Q: How does a binder hold on to a surface where oily helical patches lie among acidic side chains? That is the problem posed by a HigA family addiction module antitoxin from Bacteroidales, possibly one domain of it. The binder is a nanobody, numbered sequentially along its chain.

Target: MIINIEGVNSRMIANNLTASQPMHPGELLKDELEARGISQKAFSEEIGIRPSIISEIIHGKRSISIEYAMLFEAALDIDADFWLKLQSDYDKEVVKANKSFMQRLNEIRKVAAFL

Starting design: QVKLEESGGGLVQAGRSLRLSCAASEHTGGYLPLGWFRQAPGKERESVAVIITGYREASYADSVKGRFTISRDNAKKTLYLQMNSLKPEDTAVYYCAAGRYSSDEYSSWGQGTQVTVSS

The predicted pose of the binder on its target:
């Protein structure tokens, strides 16, 4: 199985191995805060965001918006575009796992071939 | 730009194991691919193993699958390559490398560590 990871040049990948499942972006945020020894509360205070919002992001209940991505870039030196790409890749994998929705897309493509 | 230093190379008998380390000067969360490369005498540099920040699995060259494992300790800012069941064909200078999110090329490279596998 081969999985494309958008934003990654194929020359930078060792082989055609299956791309791993993207982390939920909140999981990456949690991991980075832990690695840096920063509590969620301290992080929330630093960037001026309510702790409940940071908790929702970390637990996958809230998506990372462009504004939050820019705040995370400023605070953690991790590109805003990377946060947004990871969020998009995660959401895409969740949707792709919905077979009913994927069947709907296939039916739409069949009709659109005559537009 | 992150600075990278490899260590752990040396002379080892075939069939034995070696673990390479790559220390980074700063957290590598903003780097999308992190990888190990090698260059044998008279050959071009080739990718060995790559992880992609934010993604769970690693990519391996066919020649090392099942023998080598790439891993990352984010807290220690260190990338590892565990090399098991070494073969003389694994003899090379090993480099670690990191690429920025939007780059078409790895932008940071270590100086390399020599691995020599004797039969």
């Amino acid at each position: 199985m081969i999985i494309n990871i958008e934003g990654v040049n194929s020359r930078m990948i060792a082989n055609n191995l299956t791309a791993s499942q993207p982390m939920h972006p909140g999981e990456l945020l949690k991991d980075e805060l832990e690695a840096r020894g920063i509590s969620q509360k301290a992080f929330s205070e630093e960037i001026g965001i309510r702790p409940s919002i940071i908790s929702e992001i970390i637990h996958g209940k809230r998506s990372i918006s462009i504004e939050y991505a820019m705040l995370f870039e400023a605070a953690l030196d991790i590109d805003a575009d990377f946060w947004l790409k990871l969020q998009s890749d995660y959401d895409k994998e969740v949707v792709k796992a919905n077979k009913s929705f994927m069947q709907r897309l296939n039916e739409i493509r069949k009709v659109a071939a005559f537009l | 730009q992150v600075k990278l230093e490899e260590s752990g190379g040396g002379l080892v008998q075939a069939g034995r194991s070696l673990r390479l380390s790559c220390a980074a000067s700063e957290h590598t969360g903003g780097y999308l691919p992190l990888g190990w490369f090698r260059q044998a005498p008279g050959k071009e540099r080739e990718s060995v193993a790559v992880i992609i920040t934010g993604y769970r699995e690693a990519s391996y060259a066919d020649s090392v699958k099942g023998r080598f494992t790439i891993s990352r300790d984010n807290a220690k800012k260190t990338l590892y390559l565990q090399m098991n069941s070494l073969k003389p064909e694994d003899t090379a200078v090993y480099y670690c490398a990191a690429g920025r999110y939007s780059s078409d090329e790895y932008s940071s490279w270590g100086q390399g560590t020599q691995v020599t596998v004797s039969s």

A: It has to cover the nonpolar groups while giving nearby charges a partner or access to water. Every structure and outcome here is computed, not measured. At the start, the binder's CDR2 lies along the target's Ser20 to Met23, while CDR1 and CDR3 meet the target's Met12 and Phe82.

Q: Is V50F with R100Y a predicted upgrade?

A: No, a large downgrade. The binder's Val50 in CDR2 only grazes the target's Met12 and Ala14, and its Arg100 in CDR3 forms a salt bridge with the target's Asp79. The variant cannot be placed reliably. Crowding by phenylalanine or the lost positive charge could be responsible.

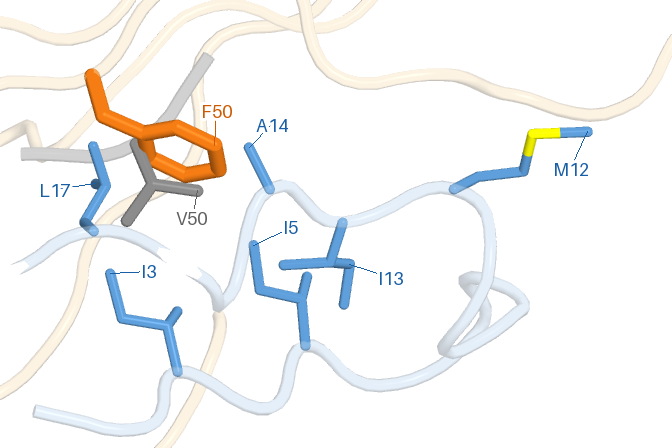
V50F near the target's Met12, Ile13 and Ala14, with the old side chain gray, the new one orange and target residues blue. Dashes in these pictures mark polar contacts in a single prediction; the text follows the consensus of the predictions, so the two can differ.

Q: How do L32R, R56T and A58P together affect predicted affinity?

A: It decreases sharply, and no dependable pose remains. The binder's Leu32 rests against the target's Phe82, and Ala58 brushes the target's Leu17. Binder Arg56 pairs its backbone with the target's Gln21, covers Met23 and forms a salt bridge with Glu27. Threonine cannot replace that charge, arginine may suit a nonpolar patch poorly, and proline could distort CDR2.

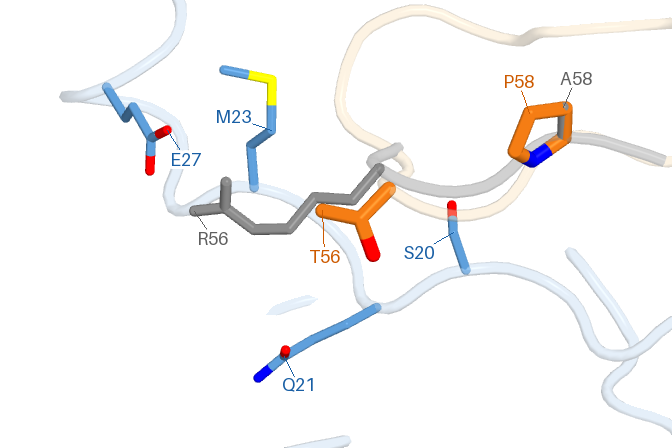
R56T and A58P, laid onto the earlier pose, near the target's Gln21, Met23 and Glu27.

Q: How does I52V with D104E look for binding?

A: Unremarkable, with predicted binding about the same. The binder's Ile52 touches the target's Val8, and Asp104 skims the target's Asn9 and Met12. The pose shifts and neither replacement keeps a consistent contact, which suggests the old ones matter little.

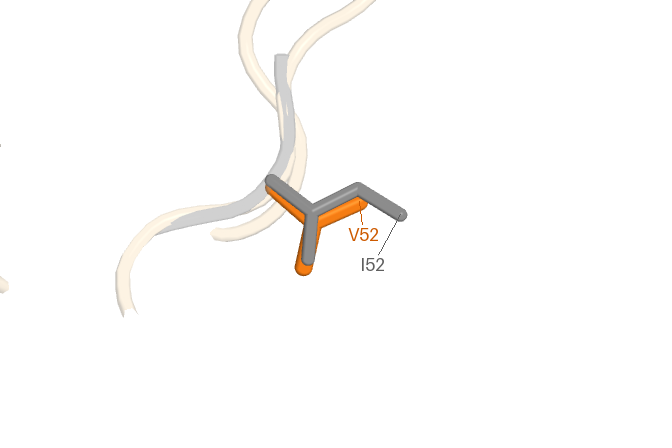
I52V, with the old binder laid onto the new pose and no target residue close enough to draw.

Q: What is the predicted binding consequence of G99T with Y106S?

A: Decline. In CDR3, Gly99 just reaches the target's Met12, while Tyr106 lies against that residue and hydrogen-bonds to its backbone. The variant's placement is uncertain. Serine may be too short to do the tyrosine's work, or branched threonine may crowd the loop.

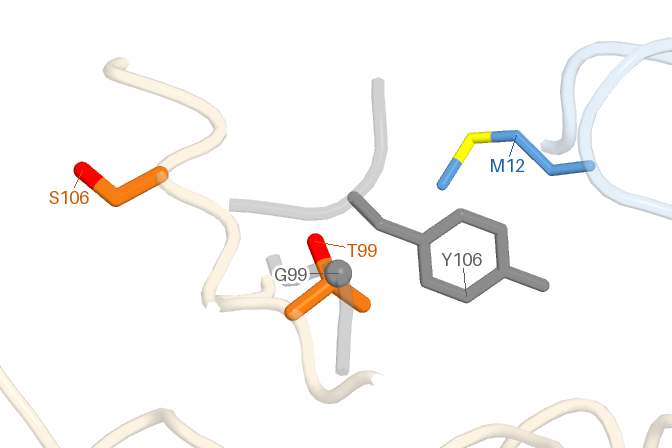
Y106S and G99T, laid onto the earlier pose, beside the target's Met12.

Q: Are H27Q, G30N and Y55L expected to raise binding?

A: They aren't; they lower it greatly, leaving no trustworthy pose. The binder's His27 leans on the target's Arg36, and Gly30 lightly meets the target's Asp77 and Ile78. Binder Tyr55 nestles against the target's Pro22, Leu86 and Asp89, hydrogen-bonding to the last. Leucine cannot make that bond, though this step does not isolate its effect.

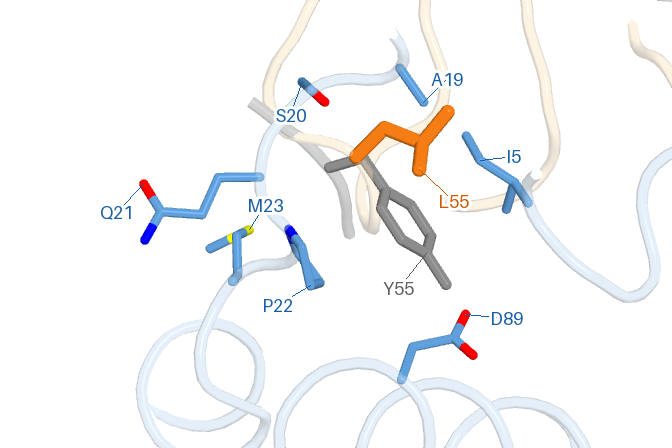
Y55L, laid onto the earlier pose, near the target's Pro22, Met23 and Asp89.

Q: Do P33I, Y55L and S59T make a predicted upgrade?

A: No, a downgrade, again without a reliable pose. The binder's Pro33 sits against the target's Met12, while Ser59 touches the target's Leu17 and hydrogen-bonds to the Ala14 backbone. Removal of the binder's Tyr55 is shared with the previous step, making it a suspect.

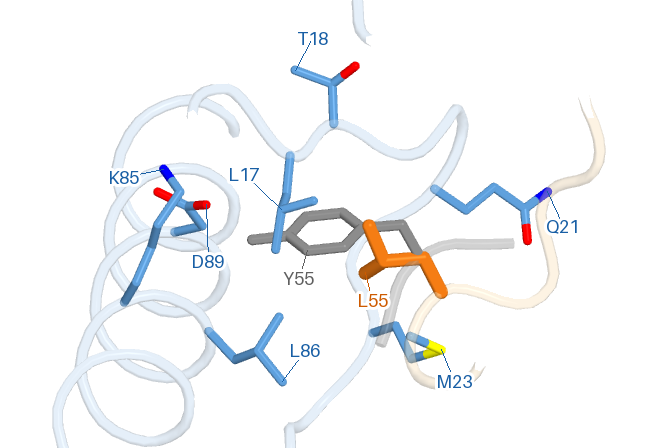
Y55L near the target's Lys85, Leu86 and Asp89.

Q: What do P33I, S102N and D104E do to predicted affinity?

A: It increases, and all three are carried forward. The binder's Ile33 reaches the target's Val8 as well as Met12. Where Ser102 has no regular partner, Asn102 makes a backbone hydrogen bond with the target's Gly7, and the longer Glu104 forms a salt bridge with the target's Arg11. Binder Leu32 and Val50 also gain contact with the target's Ile78 and Ile13, respectively. Extra nonpolar cover and charge pairing may both help, but P33I and D104E each appeared earlier without a gain, so neither earns sole credit.

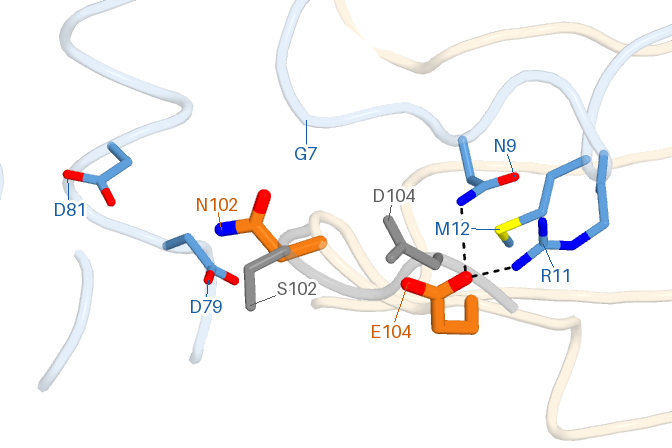
D104E and S102N near the target's Gly7, Asn9 and Arg11.

Q: How does the combination L32F, G54I and E104Q look?

A: Poor; predicted binding deteriorates. The binder's Phe32 keeps the target's Phe82 but trades Ile78 for Val8. Binder Ile54 touches the target's Leu86 in place of glycine's backbone bond to Met23, and neutral Gln104 swaps the salt bridge for a hydrogen bond to the target's Asn9. Despite new polar contacts elsewhere, binder Tyr55 loses the target's Phe82 and Leu86, so the added bulk may be unseating CDR2.

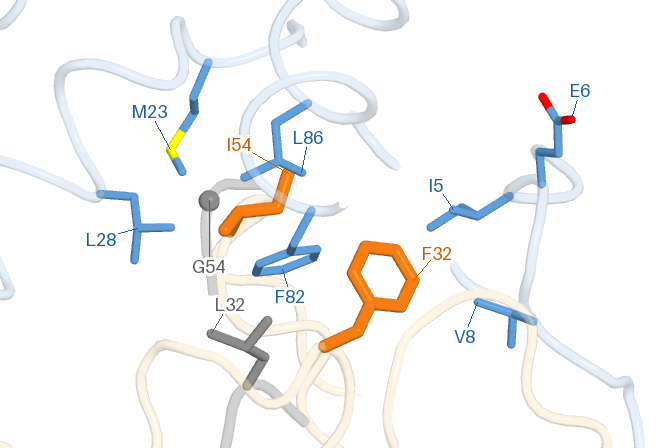
G54I and L32F near the target's Val8, Met23, Phe82 and Leu86.

Q: What is the predicted effect of L32P with G99A?

A: Improvement. Both join the best design so far. The binder's Pro32 keeps the target's Phe82 but gives up Ile78, and Ala99 grazes the target's Met12 just as glycine does. The binder's framework Asn74 gains a hydrogen bond to the target's Glu32, while Tyr101 exchanges the target's Asp79 for Lys85. These contacts hardly explain the gain; both substitutions restrict the backbone and may steady the loops.

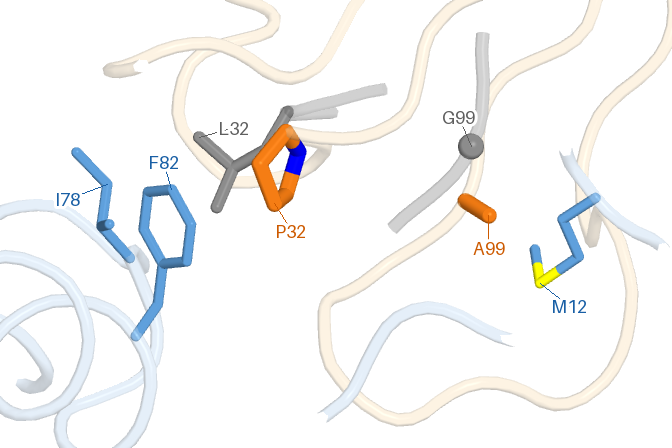
L32P and G99A near the target's Met12, Ile78 and Phe82.

Q: Say whether G30P raises predicted binding.

A: It does, and it is kept. The binder's Gly30 only skims the target's Asp77 and Ile78, whereas proline settles against Asp77. Here a single substitution owns the gain. The compact ring adds contact and probably holds CDR1 in a suitable shape.

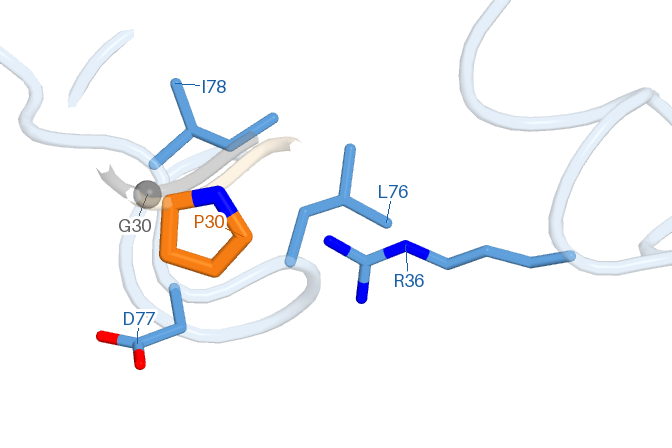
G30P near the target's Arg36, Asp77 and Ile78.

Q: Is Y55R a predicted upgrade?

A: No, a downgrade. The binder's Tyr55 now lies against the target's Pro22, Phe82, Leu86 and Asp89. Arginine forms a salt bridge with Asp89, but forfeits the nonpolar contacts and brings its charge near the target's Lys85. The backbone bonds from binder Gly54 and Arg56 vanish too. The aromatic ring apparently seats the whole loop, which a salt bridge does not make up for.

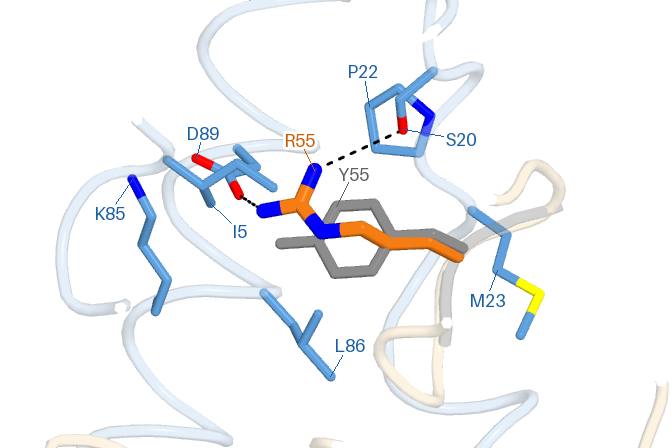
Y55R near the target's Pro22, Lys85, Leu86 and Asp89.

Q: Evaluate the effect of G29L on predicted affinity.

A: It falls steeply. The binder's Gly29 in CDR1 makes faint contact with the target's Glu32 and Ile78. Leucine presses against both, plus the target's Leu28 and Phe82, while binder Asn74 loses the target's Ala35. More contact thus accompanies a worse result. Perhaps the loop needs glycine's backbone freedom, or leucine wedges the surfaces apart.

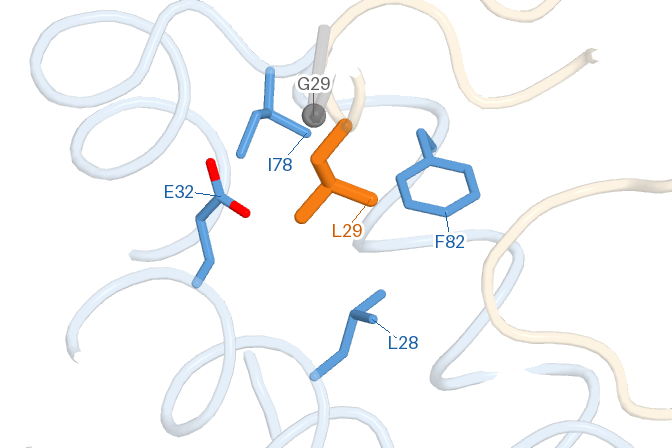
G29L among the target's Leu28, Glu32, Ile78 and Phe82.

Q: How do T53V, N102S and S107D look for binding?

A: Unremarkable, with little predicted change, so they are not kept. The binder's Val53 brushes the target's Leu28 and Phe82 as threonine does, and position 107 has no lasting partner either way. Binder Asn102 by now only grazes the target's Asp81; serine hydrogen-bonds to the target's Asp79, possibly just replacing bonds to water.

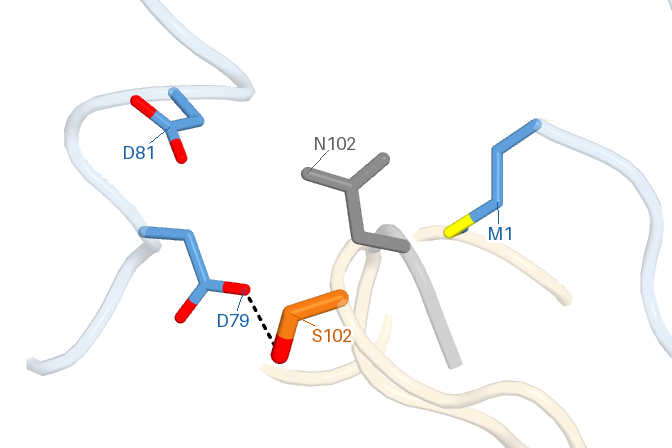
N102S near the target's Asp79 and Asp81.

Q: Give a verdict on the predicted binding consequence of I33F with S103P.

A: Decline, and a large one. Neither Ile33 nor Ser103 holds a consistent target contact in the best design so far, yet the variant has no credible pose. Lost contacts cannot explain this; the bulky ring or the proline may reshape the binder's loops.

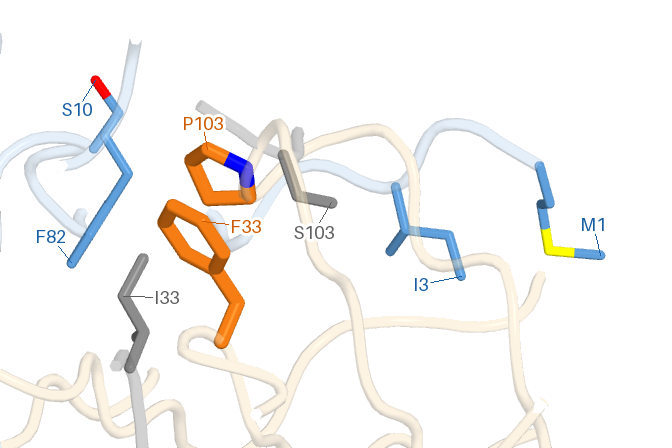
I33F and S103P near the target's Ile3, Ser10 and Phe82.

Q: Is Y55N with E104D expected to raise binding?

A: It isn't; it lowers it. The binder's Asn55 retains none of tyrosine's regular contacts, and Arg56 loses its backbone bond to the target's Gln21. Binder Glu104 no longer has a stable partner, and aspartate merely skims the target's Asn9, Arg11 and Met12. The missing ring is the likelier cause, consistent with Y55R.

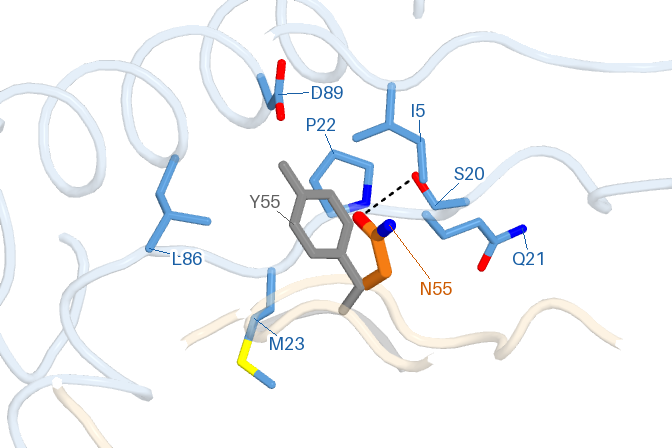
Y55N near the target's Gln21, Pro22, Leu86 and Asp89.

Q: Are P30W, G54F and Y101N a predicted upgrade?

A: No, a severe downgrade, with no dependable placement. Big rings replace the binder's Pro30, beside the target's Asp77, and Gly54, bonded to the target's Met23 backbone. Small asparagine replaces binder Tyr101, which spans the target's Asp79, Asp81, Phe82 and Lys85. Crowding and lost cover are both plausible.

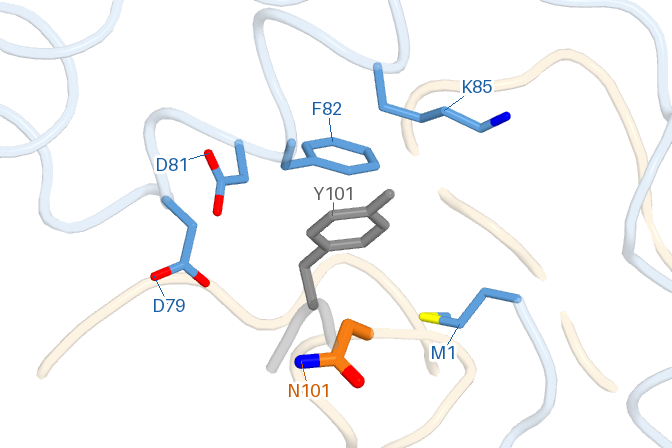
Y101N, laid onto the earlier pose, near the target's Asp79, Asp81, Phe82 and Lys85.

Q: What does I33V do to predicted affinity?

A: Nothing discernible, so isoleucine stays. The binder's Ile33 has no persistent target contact, and valine only brushes the target's Val8 and Met12. Either branched side chain seems to fit.

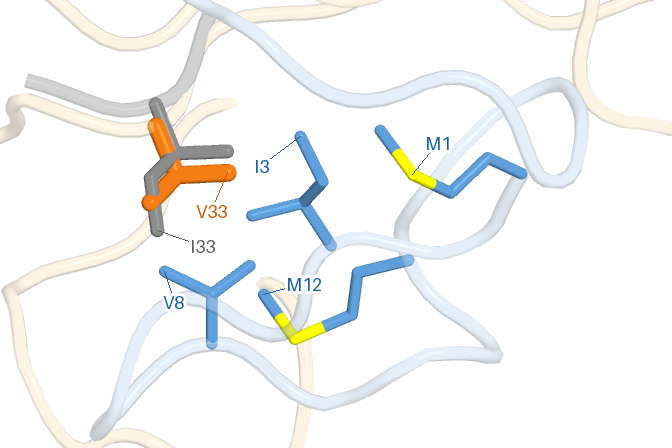
I33V near the target's Val8 and Met12.

Q: Which design comes out best overall?

A: The one carrying G30P, L32P, P33I, G99A, S102N and D104E. It is predicted to bind far better than the start, with a confidently modelled interface.

Final design: QVKLEESGGGLVQAGRSLRLSCAASEHTGPYPILGWFRQAPGKERESVAVIITGYREASYADSVKGRFTISRDNAKKTLYLQMNSLKPEDTAVYYCAAARYNSEEYSSWGQGTQVTVSS

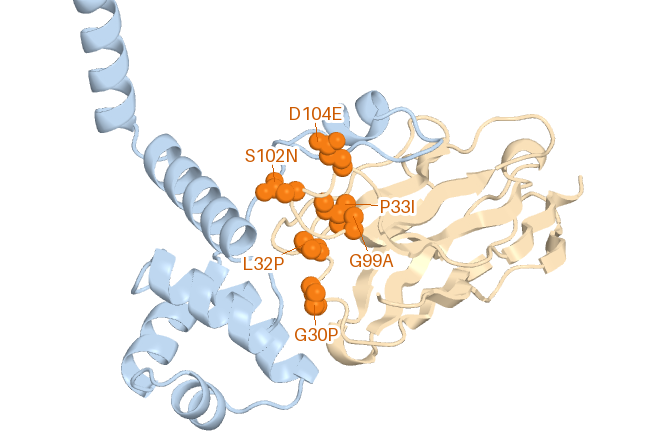
The whole final complex, with the target pale blue, the binder pale orange and side chains that differ from the start as orange spheres.

Q: What does this target want from a binder?

A: The predictions favor an aromatic anchor with a hydroxyl, the binder's Tyr55, against the target's Pro22, Phe82, Leu86 and Asp89. Beside it, binder Gly54 and Arg56 pair with the backbone of the target's Met23 and Gln21. A second ring, binder Tyr101, covers the target's Asp79 to Lys85 patch, while binder Arg56 and Arg100 meet the target's acidic Glu27 and Asp77. Framework Asn74 supplies hydrogen bonds to the target's Asp31 and Glu32.

In CDR1, the predictions favor compact residues: Gly29, Pro30 against the target's Asp77, and Pro32 against its Phe82. They disfavor replacing Tyr55, even for a salt bridge, and adding bulk at position 29. Bulk at binder positions 33 and 54, and loss of either arginine or Tyr101, also look risky, though those appear only in combinations.